User: The target is a thioredoxin family protein from Fulvivirga: MSKFQELINGNKPVLVDFFSSIAGSGRSRDPLLNELKTEMGEKARIVRVNVDNNKHAAFTYGVNGVPTFILFKSGQVQWKHFGKTAKDEVSAILNQFV
The starting design is a 94-residue minibinder: SKFLDYIRRVIKEFKKLFDELFKKLKKGEDPKETIDEIKDLAENFKLSLEIALEALKNPPPEPVNFTVLVPGGSYTVTSSPSGTTVTVTYTPDN

Backbone model:
Amino acid sequence: MSKFQELINGNKPVLVDFFSSIAGSGRSRDPLLNELKTEMGEKARIVRVNVDNNKHAAFTYGVNGVPTFILFKSGQVQWKHFGKTAKDEVSAILNQFV
Amino acid sequence: SKFLDYIRRVIKEFKKLFDELFKKLKKGEDPKETIDEIKDLAENFKLSLEIALEALKNPPPEPVNFTVLVPGGSYTVTSSPSGTTVTVTYTPDN
Repeated sequence: MSKFQELINGNKPVLVDFFSSIAGSGRSRDPLLNELKTEMGEKARIVRVNVDNNKHAAFTYGVNGVPTFILFKSGQVQWKHFGKTAKDEVSAILNQFV
Repeated sequence: SKFLDYIRRVIKEFKKLFDELFKKLKKGEDPKETIDEIKDLAENFKLSLEIALEALKNPPPEPVNFTVLVPGGSYTVTSSPSGTTVTVTYTPDN
């Protein structure tokens, strides 16, 4: 089992930010993710995957553009969103699976 | 074929998104910002096609690296091509 599979099959919800250093420019998600990692602490995992180096994984999880959030719980996709989103919306969804 | 079905879906989805931005451009509220959004969408379309081309290869289905954000820093996990070696690198926020 890959390290990524071990992570998403754990007992905590895992939010994955699929991003590109090349495409999907202009709107940094760093402030949103920094707030989330502090807010969630050990209750959830906040993960980033660079699709430029992981195109096969992007295809596997149906990532058709960046930024895309995918929320996993117990190895299952619970929520997927392409494009801009508000921190409070992501936080509310994460807290449903804590 | 699975590749052609994926390409058809990508083209259809991005056409819908470009049409939405065109409607916004017709309203004329902020044409410079809307053009920037169209440029960004075009780069995402290119990325989606590149993802499809890479998927034609015989790839691992999972990320070969990913970064876990924690309070105070982050950990980057990298797997070797064979999957037998895993490197974990910590980067503090400072």
How does it sit on the target?

Model: None of these binders has been made or assayed, so every structure and outcome is a prediction. The binder's second helix lays Leu47 against target Ala23, Val51 and Val66, and Ile51 against target Lys55, Ala58 and Phe59. Its Asn44 and Ser48 hydrogen bond to the backbone of a target loop, which the first helix also reaches.

A binder loop then leads into the first strand, which pairs with a target strand at Ile46 and Arg48. There, binder Phe66 and Leu69 rest on largely hydrophobic patches. Each variant is compared with the parent, meaning the best design so far.

User: What happens with binder Thr67 to Leu and Leu69 to Thr?

Model: The variant is far inferior by the score, and no reliable pose emerges. In the parent, both residues make the backbone hydrogen bonds that pair the strands, and Leu69 lies against target Leu33, Lys37, Ile46 and Arg48. A short, polar threonine probably fills that patch poorly, though the two replacements cannot be separated here.

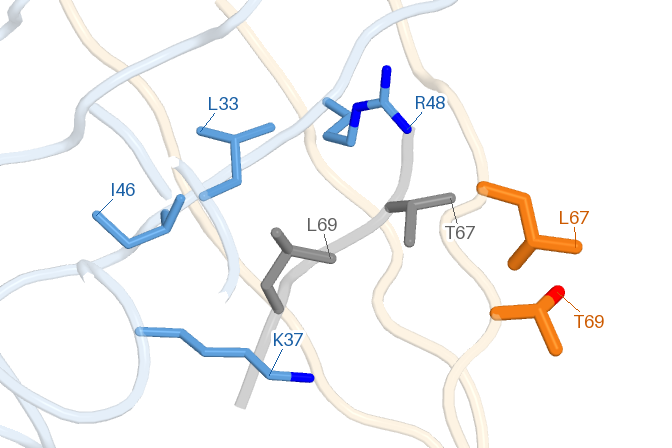
Binder Leu69 to Thr and Thr67 to Leu are laid onto the parent's pose, with old side chains gray, new ones orange, and target Leu33, Lys37, Ile46 and Arg48 blue. In every panel, a dashed line is a polar contact in that particular model; the text follows the consensus of the predictions, so the two can differ.

User: And Phe66 to Asn, on the same binder strand?

Model: This is also far inferior by the score. The phenylalanine ring nestles among target Lys3, Phe4, Leu7 and Val47, whereas with asparagine the binder cannot be placed confidently. A small amide presumably cannot cover that much nonpolar surface.

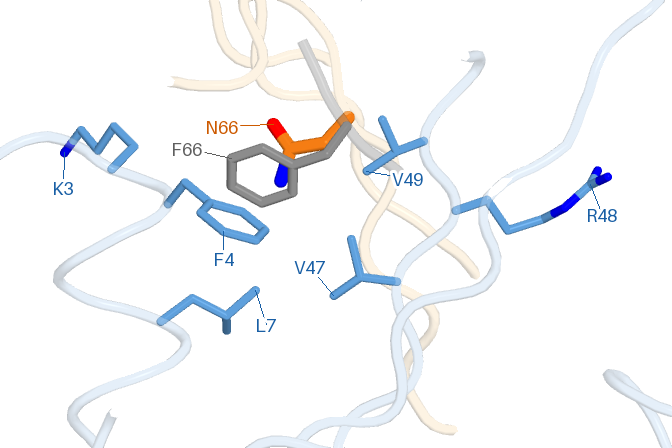
Binder Phe66 to Asn is shown with target Lys3, Phe4, Leu7 and Val47.

User: What about Leu17 to Ile with Ile51 to Leu, in the binder's helices?

Model: By the score, the pair is inferior. Position 17 only grazes target Phe82 either way. Binder Leu51 keeps target Lys55 and Ala58 but loses Phe59, and binder Glu50 comes away from Lys55. Side-chain branching may matter here, since size is unchanged.

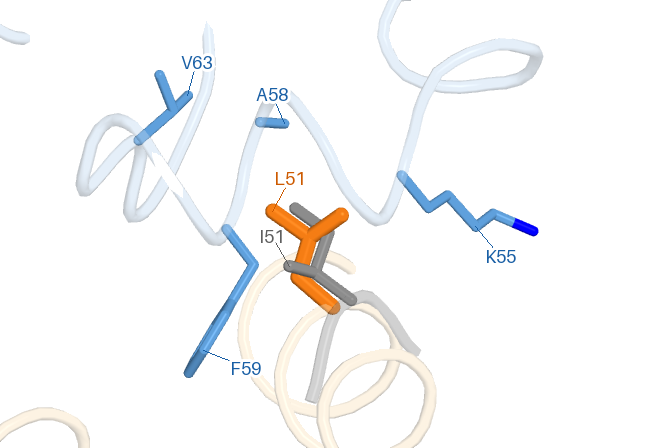
Binder Ile51 to Leu appears beside target Lys55, Ala58, Phe59 and Val63.

User: How does Ala55 to Tyr fare, in the binder's second helix?

Model: It is superior by the score and becomes the parent. Both residues touch target Phe59, but an aromatic ring plausibly covers it better than a methyl group. The adjoining binder loop also changes its contacts: Val64 gains target Phe4, Val49 and Ala57, while Pro61 loses its hydrogen bond to target Thr60, and Glu62 its contact with target Ser2 and bond to Gln5. The benefit may be partly indirect.

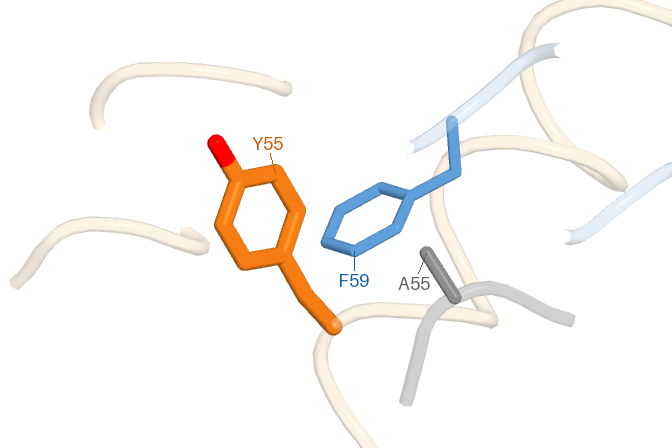
Binder Ala55 to Tyr is shown at target Phe59, with the old binder laid onto the new pose.

User: What do binder Asn44 to Met and Val68 to Trp do?

Model: They leave the design inferior by the score. Methionine still touches target Val66 but gives up the hydrogen bond to its backbone and the contact with Gly65. On the first strand, tryptophan reaches target Leu7 and Arg45, where valine only skims Ile46 and Val47. The lost bond may outweigh that added packing.

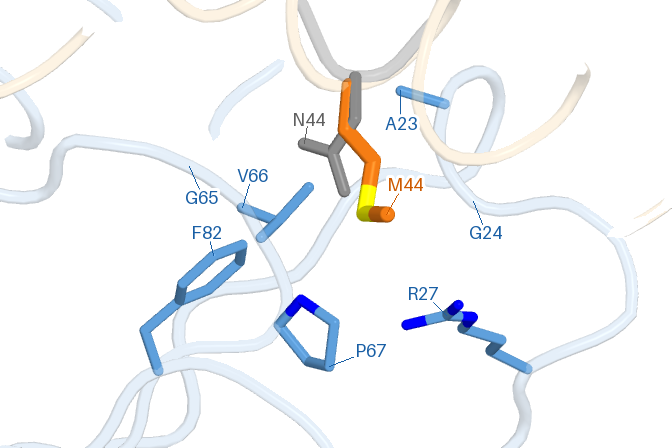
Binder Asn44 to Met is shown near target Gly65, Val66 and Phe82.

User: And binder Ser48 to Leu with Pro61 to His?

Model: That variant is far inferior by the score, with no dependable pose. Ser48 bonds to the backbone of target Asn64, which leucine's bulkier, nonpolar side chain cannot do. Pro61 hardly meets target His56, but may stiffen the binder loop. Either replacement could be responsible.

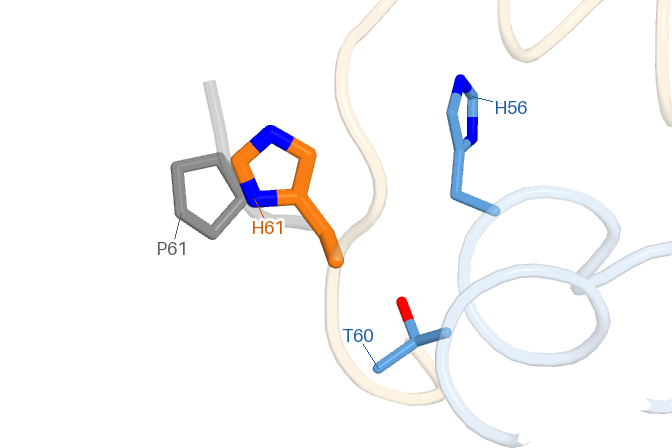
Binder Pro61 to His appears with target His56 and Thr60.

User: What about binder Thr67 to Tyr alone?

Model: It is about level by the score, so the parent stays. The backbone pairing with target Arg48 survives, and the ring adds packing against target Phe19 and Arg48. This position seems to contribute mainly through its backbone.

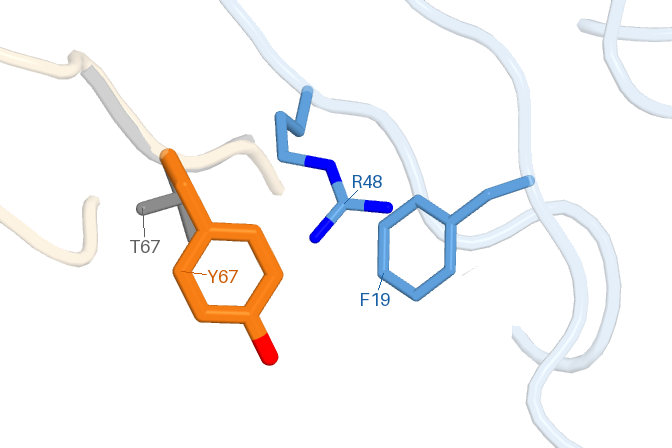
Binder Thr67 to Tyr is shown beside target Phe19 and Arg48.

User: How do Phe45 to Leu and Glu54 to Asp fare, in the binder's second helix?

Model: Together they are inferior by the score. Position 54 touches target Lys55 with either acid, and position 45 makes no lasting target contact, so the contacts do not explain it. Phe45 might support the binder's own fold.

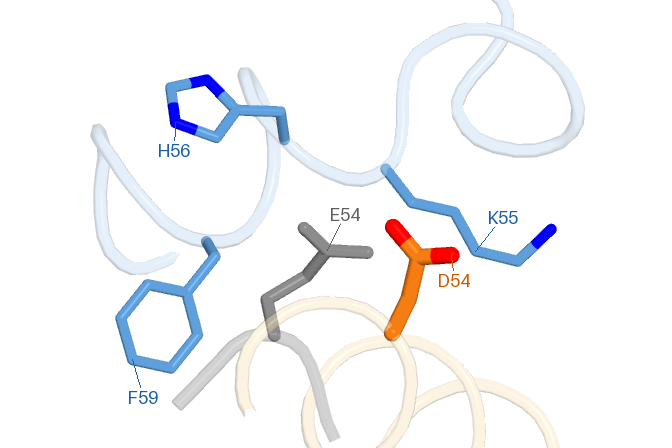
Binder Glu54 to Asp is shown with target Lys55, His56 and Phe59.

User: What if binder Glu54 to Asp comes with Ser79 to Glu?

Model: This combination is superior by the score, and both replacements carry forward. Asp54 stays against target Lys55. On the second strand, where serine has no stable contact, Glu79 meets target Ser2 and hydrogen bonds to the backbone of Lys3. Binder Lys2 also gains target Phe59, and binder Tyr6 bonds to the backbone of target Val63, although binder Glu43 leaves target Ala23. Glutamate's longer reach at 79 is a plausible cause, but it is not isolated.

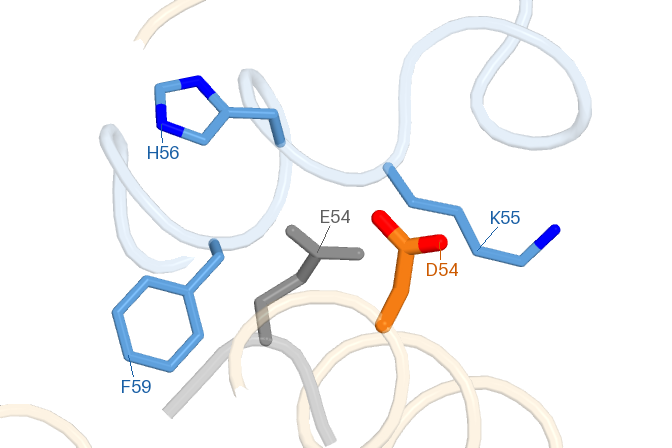
Binder Glu54 to Asp appears beside target Lys55, His56 and Phe59.

User: And binder Tyr6 to Ala with Glu43 to Lys?

Model: The score is essentially unchanged, and neither is kept. Alanine retains target Phe59 but loses Gly62 and the bond to Val63, while position 43 stays at the fringe, near target Ile22 and Ala23. Other helix contacts come and go, including a new bond from binder Asp40 to the backbone of target Gly24, which may compensate.

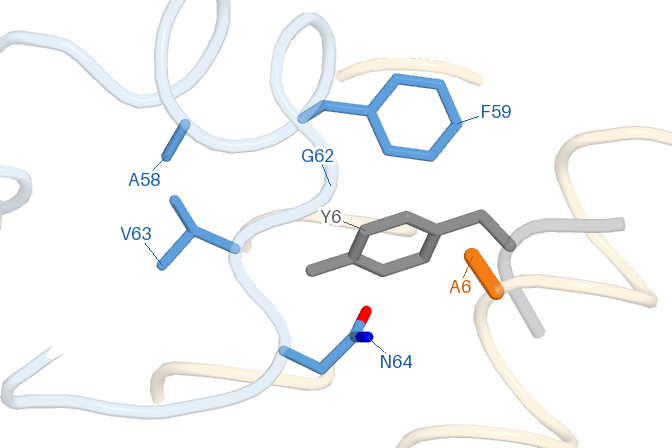
Binder Tyr6 to Ala is shown with target Phe59, Gly62 and Val63.

User: What does binder Leu69 to Ala do by itself?

Model: It makes the design far inferior by the score, and no trustworthy pose remains. A methyl group presumably cannot span target Leu33, Lys37, Ile46 and Arg48 as leucine does. Alanine can still form backbone hydrogen bonds, so the strand pairing probably needs side-chain packing to support it.

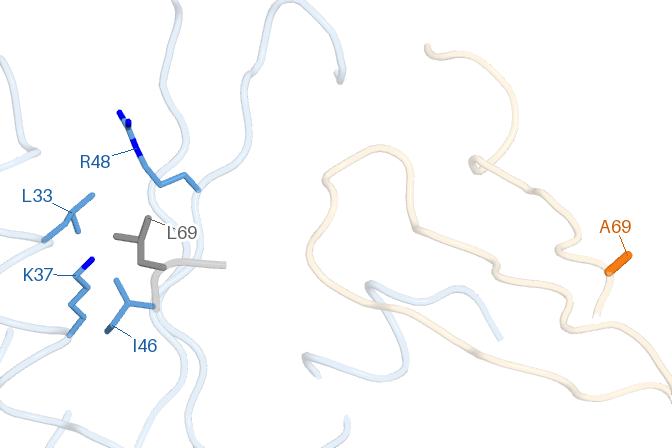
Binder Leu69 to Ala is laid onto the parent's pose beside target Leu33, Lys37, Ile46 and Arg48.

User: What about binder Asn44 to Phe with Glu79 to Arg?

Model: By the score this is far inferior, and its placement is uncertain. Phenylalanine lacks the amide that bonds to the backbone of target Val66. Arginine removes the carboxylate that bonds to the backbone of target Lys3, and could put positive charge near that lysine. Both may contribute.

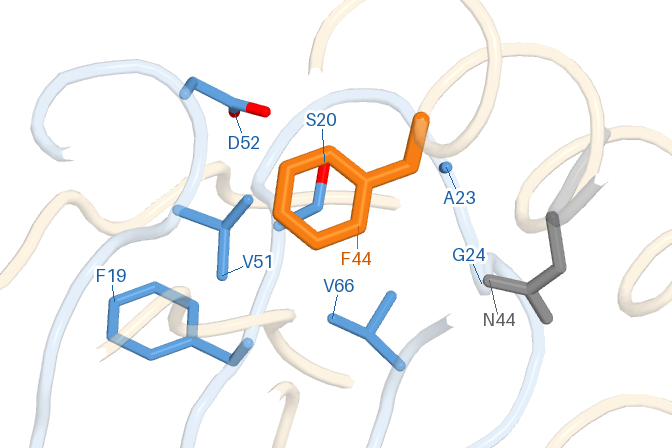
Binder Asn44 to Phe is laid onto the parent's pose near target Ala23, Val51 and Val66.

User: And binder Asp54 to Phe with Val86 to Ile?

Model: The result is inferior by the score. Phe54 touches target His56 as well as Lys55, and position 86, on the third strand, keeps target Lys3. However, binder Lys2 loses target Phe59, and binder Tyr6 its bond to target Val63. Those losses, or removing an acid beside a lysine, may explain it.

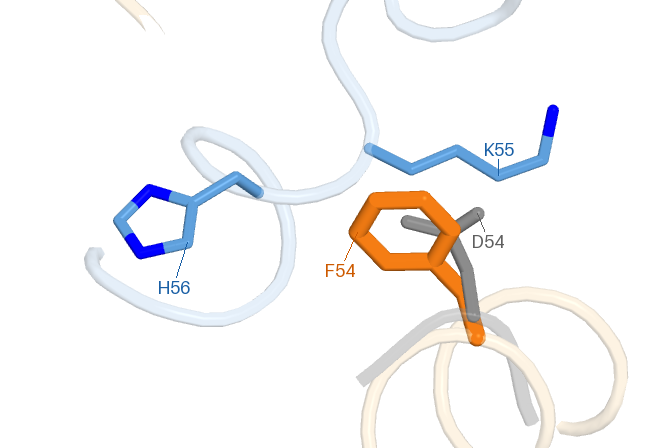
Binder Asp54 to Phe appears with target Lys55 and His56.

User: How does Asn65 to Ser fare, in the binder loop?

Model: It roughly ties by the score, leaving the parent in place. Either residue hydrogen bonds to target Asn54 through its own backbone, which probably explains the tolerance.

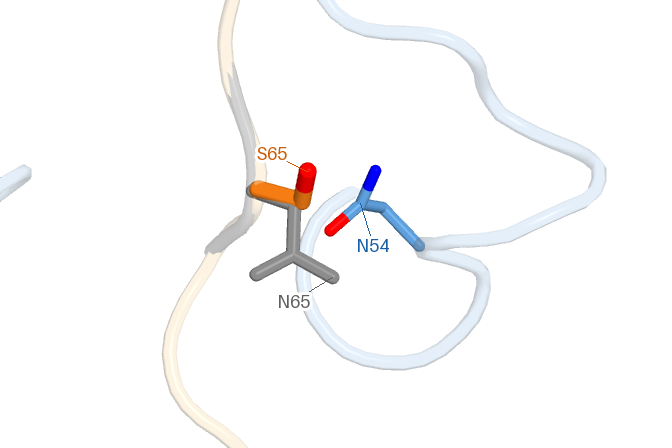
Binder Asn65 to Ser is shown beside target Asn54.

User: What about binder Asn44 to Tyr alone?

Model: This variant is inferior by the score. Tyrosine spreads over target Ala23, Val51 and the loop from Val63 to Val66, bonding to the backbone of Val63 instead of Val66. Binder Leu41 gains target Phe82, but binder Lys2 loses target Phe59, and binder Tyr6 and Glu13 lose their bonds to that loop. The large ring appears to gain its contacts at the first helix's expense.

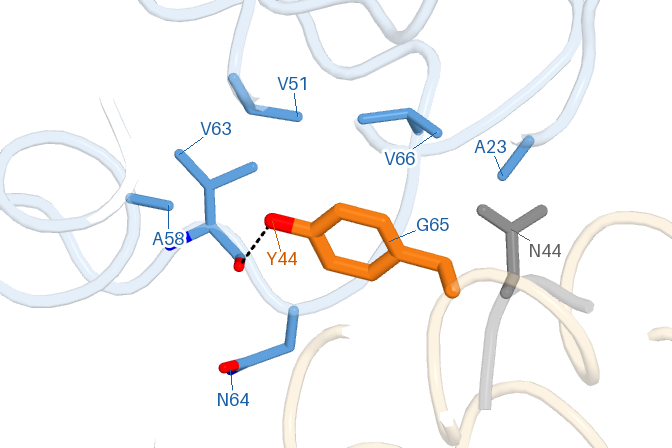
Binder Asn44 to Tyr is shown with target Ala23, Val51, Val63 and Val66.

User: And Pro60 to Phe with Thr84 to Asp, both in binder loops?

Model: The pair is superior by the score and becomes the parent. Proline only brushes target His56, whereas Phe60 makes a backbone hydrogen bond to it. Position 84 has no persistent target contact in either form. Binder Tyr6, Phe14 and Glu62 gain packing on target Val63, Gly65 and His56 respectively, while binder Glu13 and Phe14 lose target Asn64, and binder Asn44 loses target Gly65. Removing proline may let the loop settle, though Asp84 could also contribute.

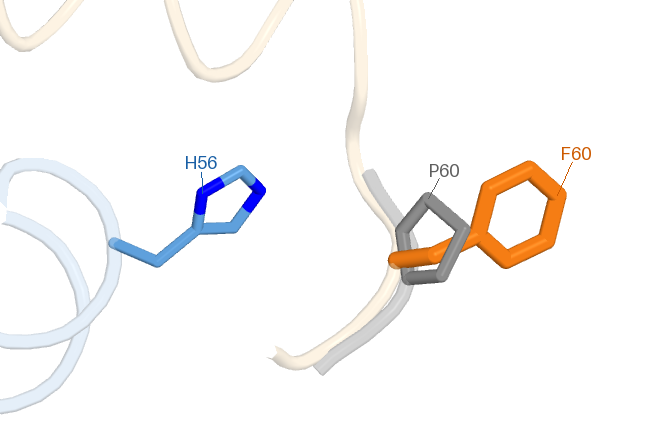
Binder Pro60 to Phe appears beside target His56.

User: What happens with binder Leu47 to Phe and Pro59 to Arg?

Model: They are far inferior by the score. Phe47 keeps target Ala23, Val51 and Val66 and adds Gly65, while Arg59 loses proline's light touch on target His56. Binder Lys2 and Tyr6 both come off target Phe59, and Tyr6 also leaves target Gly62. The larger ring may displace the first helix, or arginine may alter the loop.

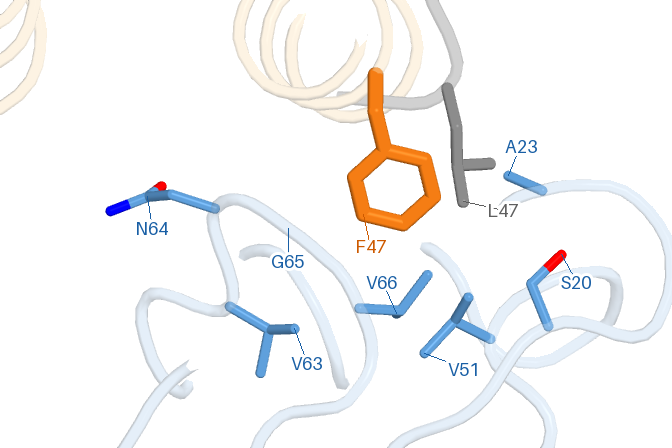
Binder Leu47 to Phe is shown among target Ala23, Val51, Gly65 and Val66.

User: Which design is best overall?

Model: It carries Glu54 to Asp, Ala55 to Tyr, Pro60 to Phe, Ser79 to Glu and Thr84 to Asp. It is far superior to the start by the score, and its interface is confidently predicted. Its sequence is: SKFLDYIRRVIKEFKKLFDELFKKLKKGEDPKETIDEIKDLAENFKLSLEIALDYLKNPFPEPVNFTVLVPGGSYTVTESPSGDTVTVTYTPDN

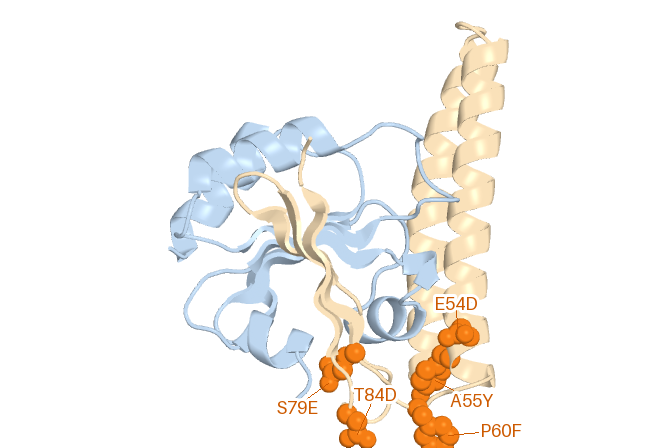
The whole final complex shows the target in pale blue and the binder in pale orange, with side chains that differ from the start as orange spheres.

User: What does this target want from a binder?

Model: The predictions favor a strand paired with target Ile46 and Arg48 and anchored by substantial hydrophobic side chains, binder Phe66 and Leu69. Binder positions 65 and 67 bond through the backbone and tolerate serine and tyrosine respectively.

On the binder's second helix, they favor an aromatic Tyr55 against target Phe59 and a compact, polar Asn44 at the backbone of target Val66. Paired replacements suggest, less firmly, keeping aliphatic Leu47 and Ile51, a small polar Ser48, acids at 54 and 79 near target Lys55 and Lys3, and a loop whose backbone reaches target His56.

They disfavor shrinking either strand anchor or adding bulk at binder position 44, and possibly at 47 and 48. A larger side chain that touches more of the target does not reliably improve predicted binding, particularly when it costs existing hydrogen bonds.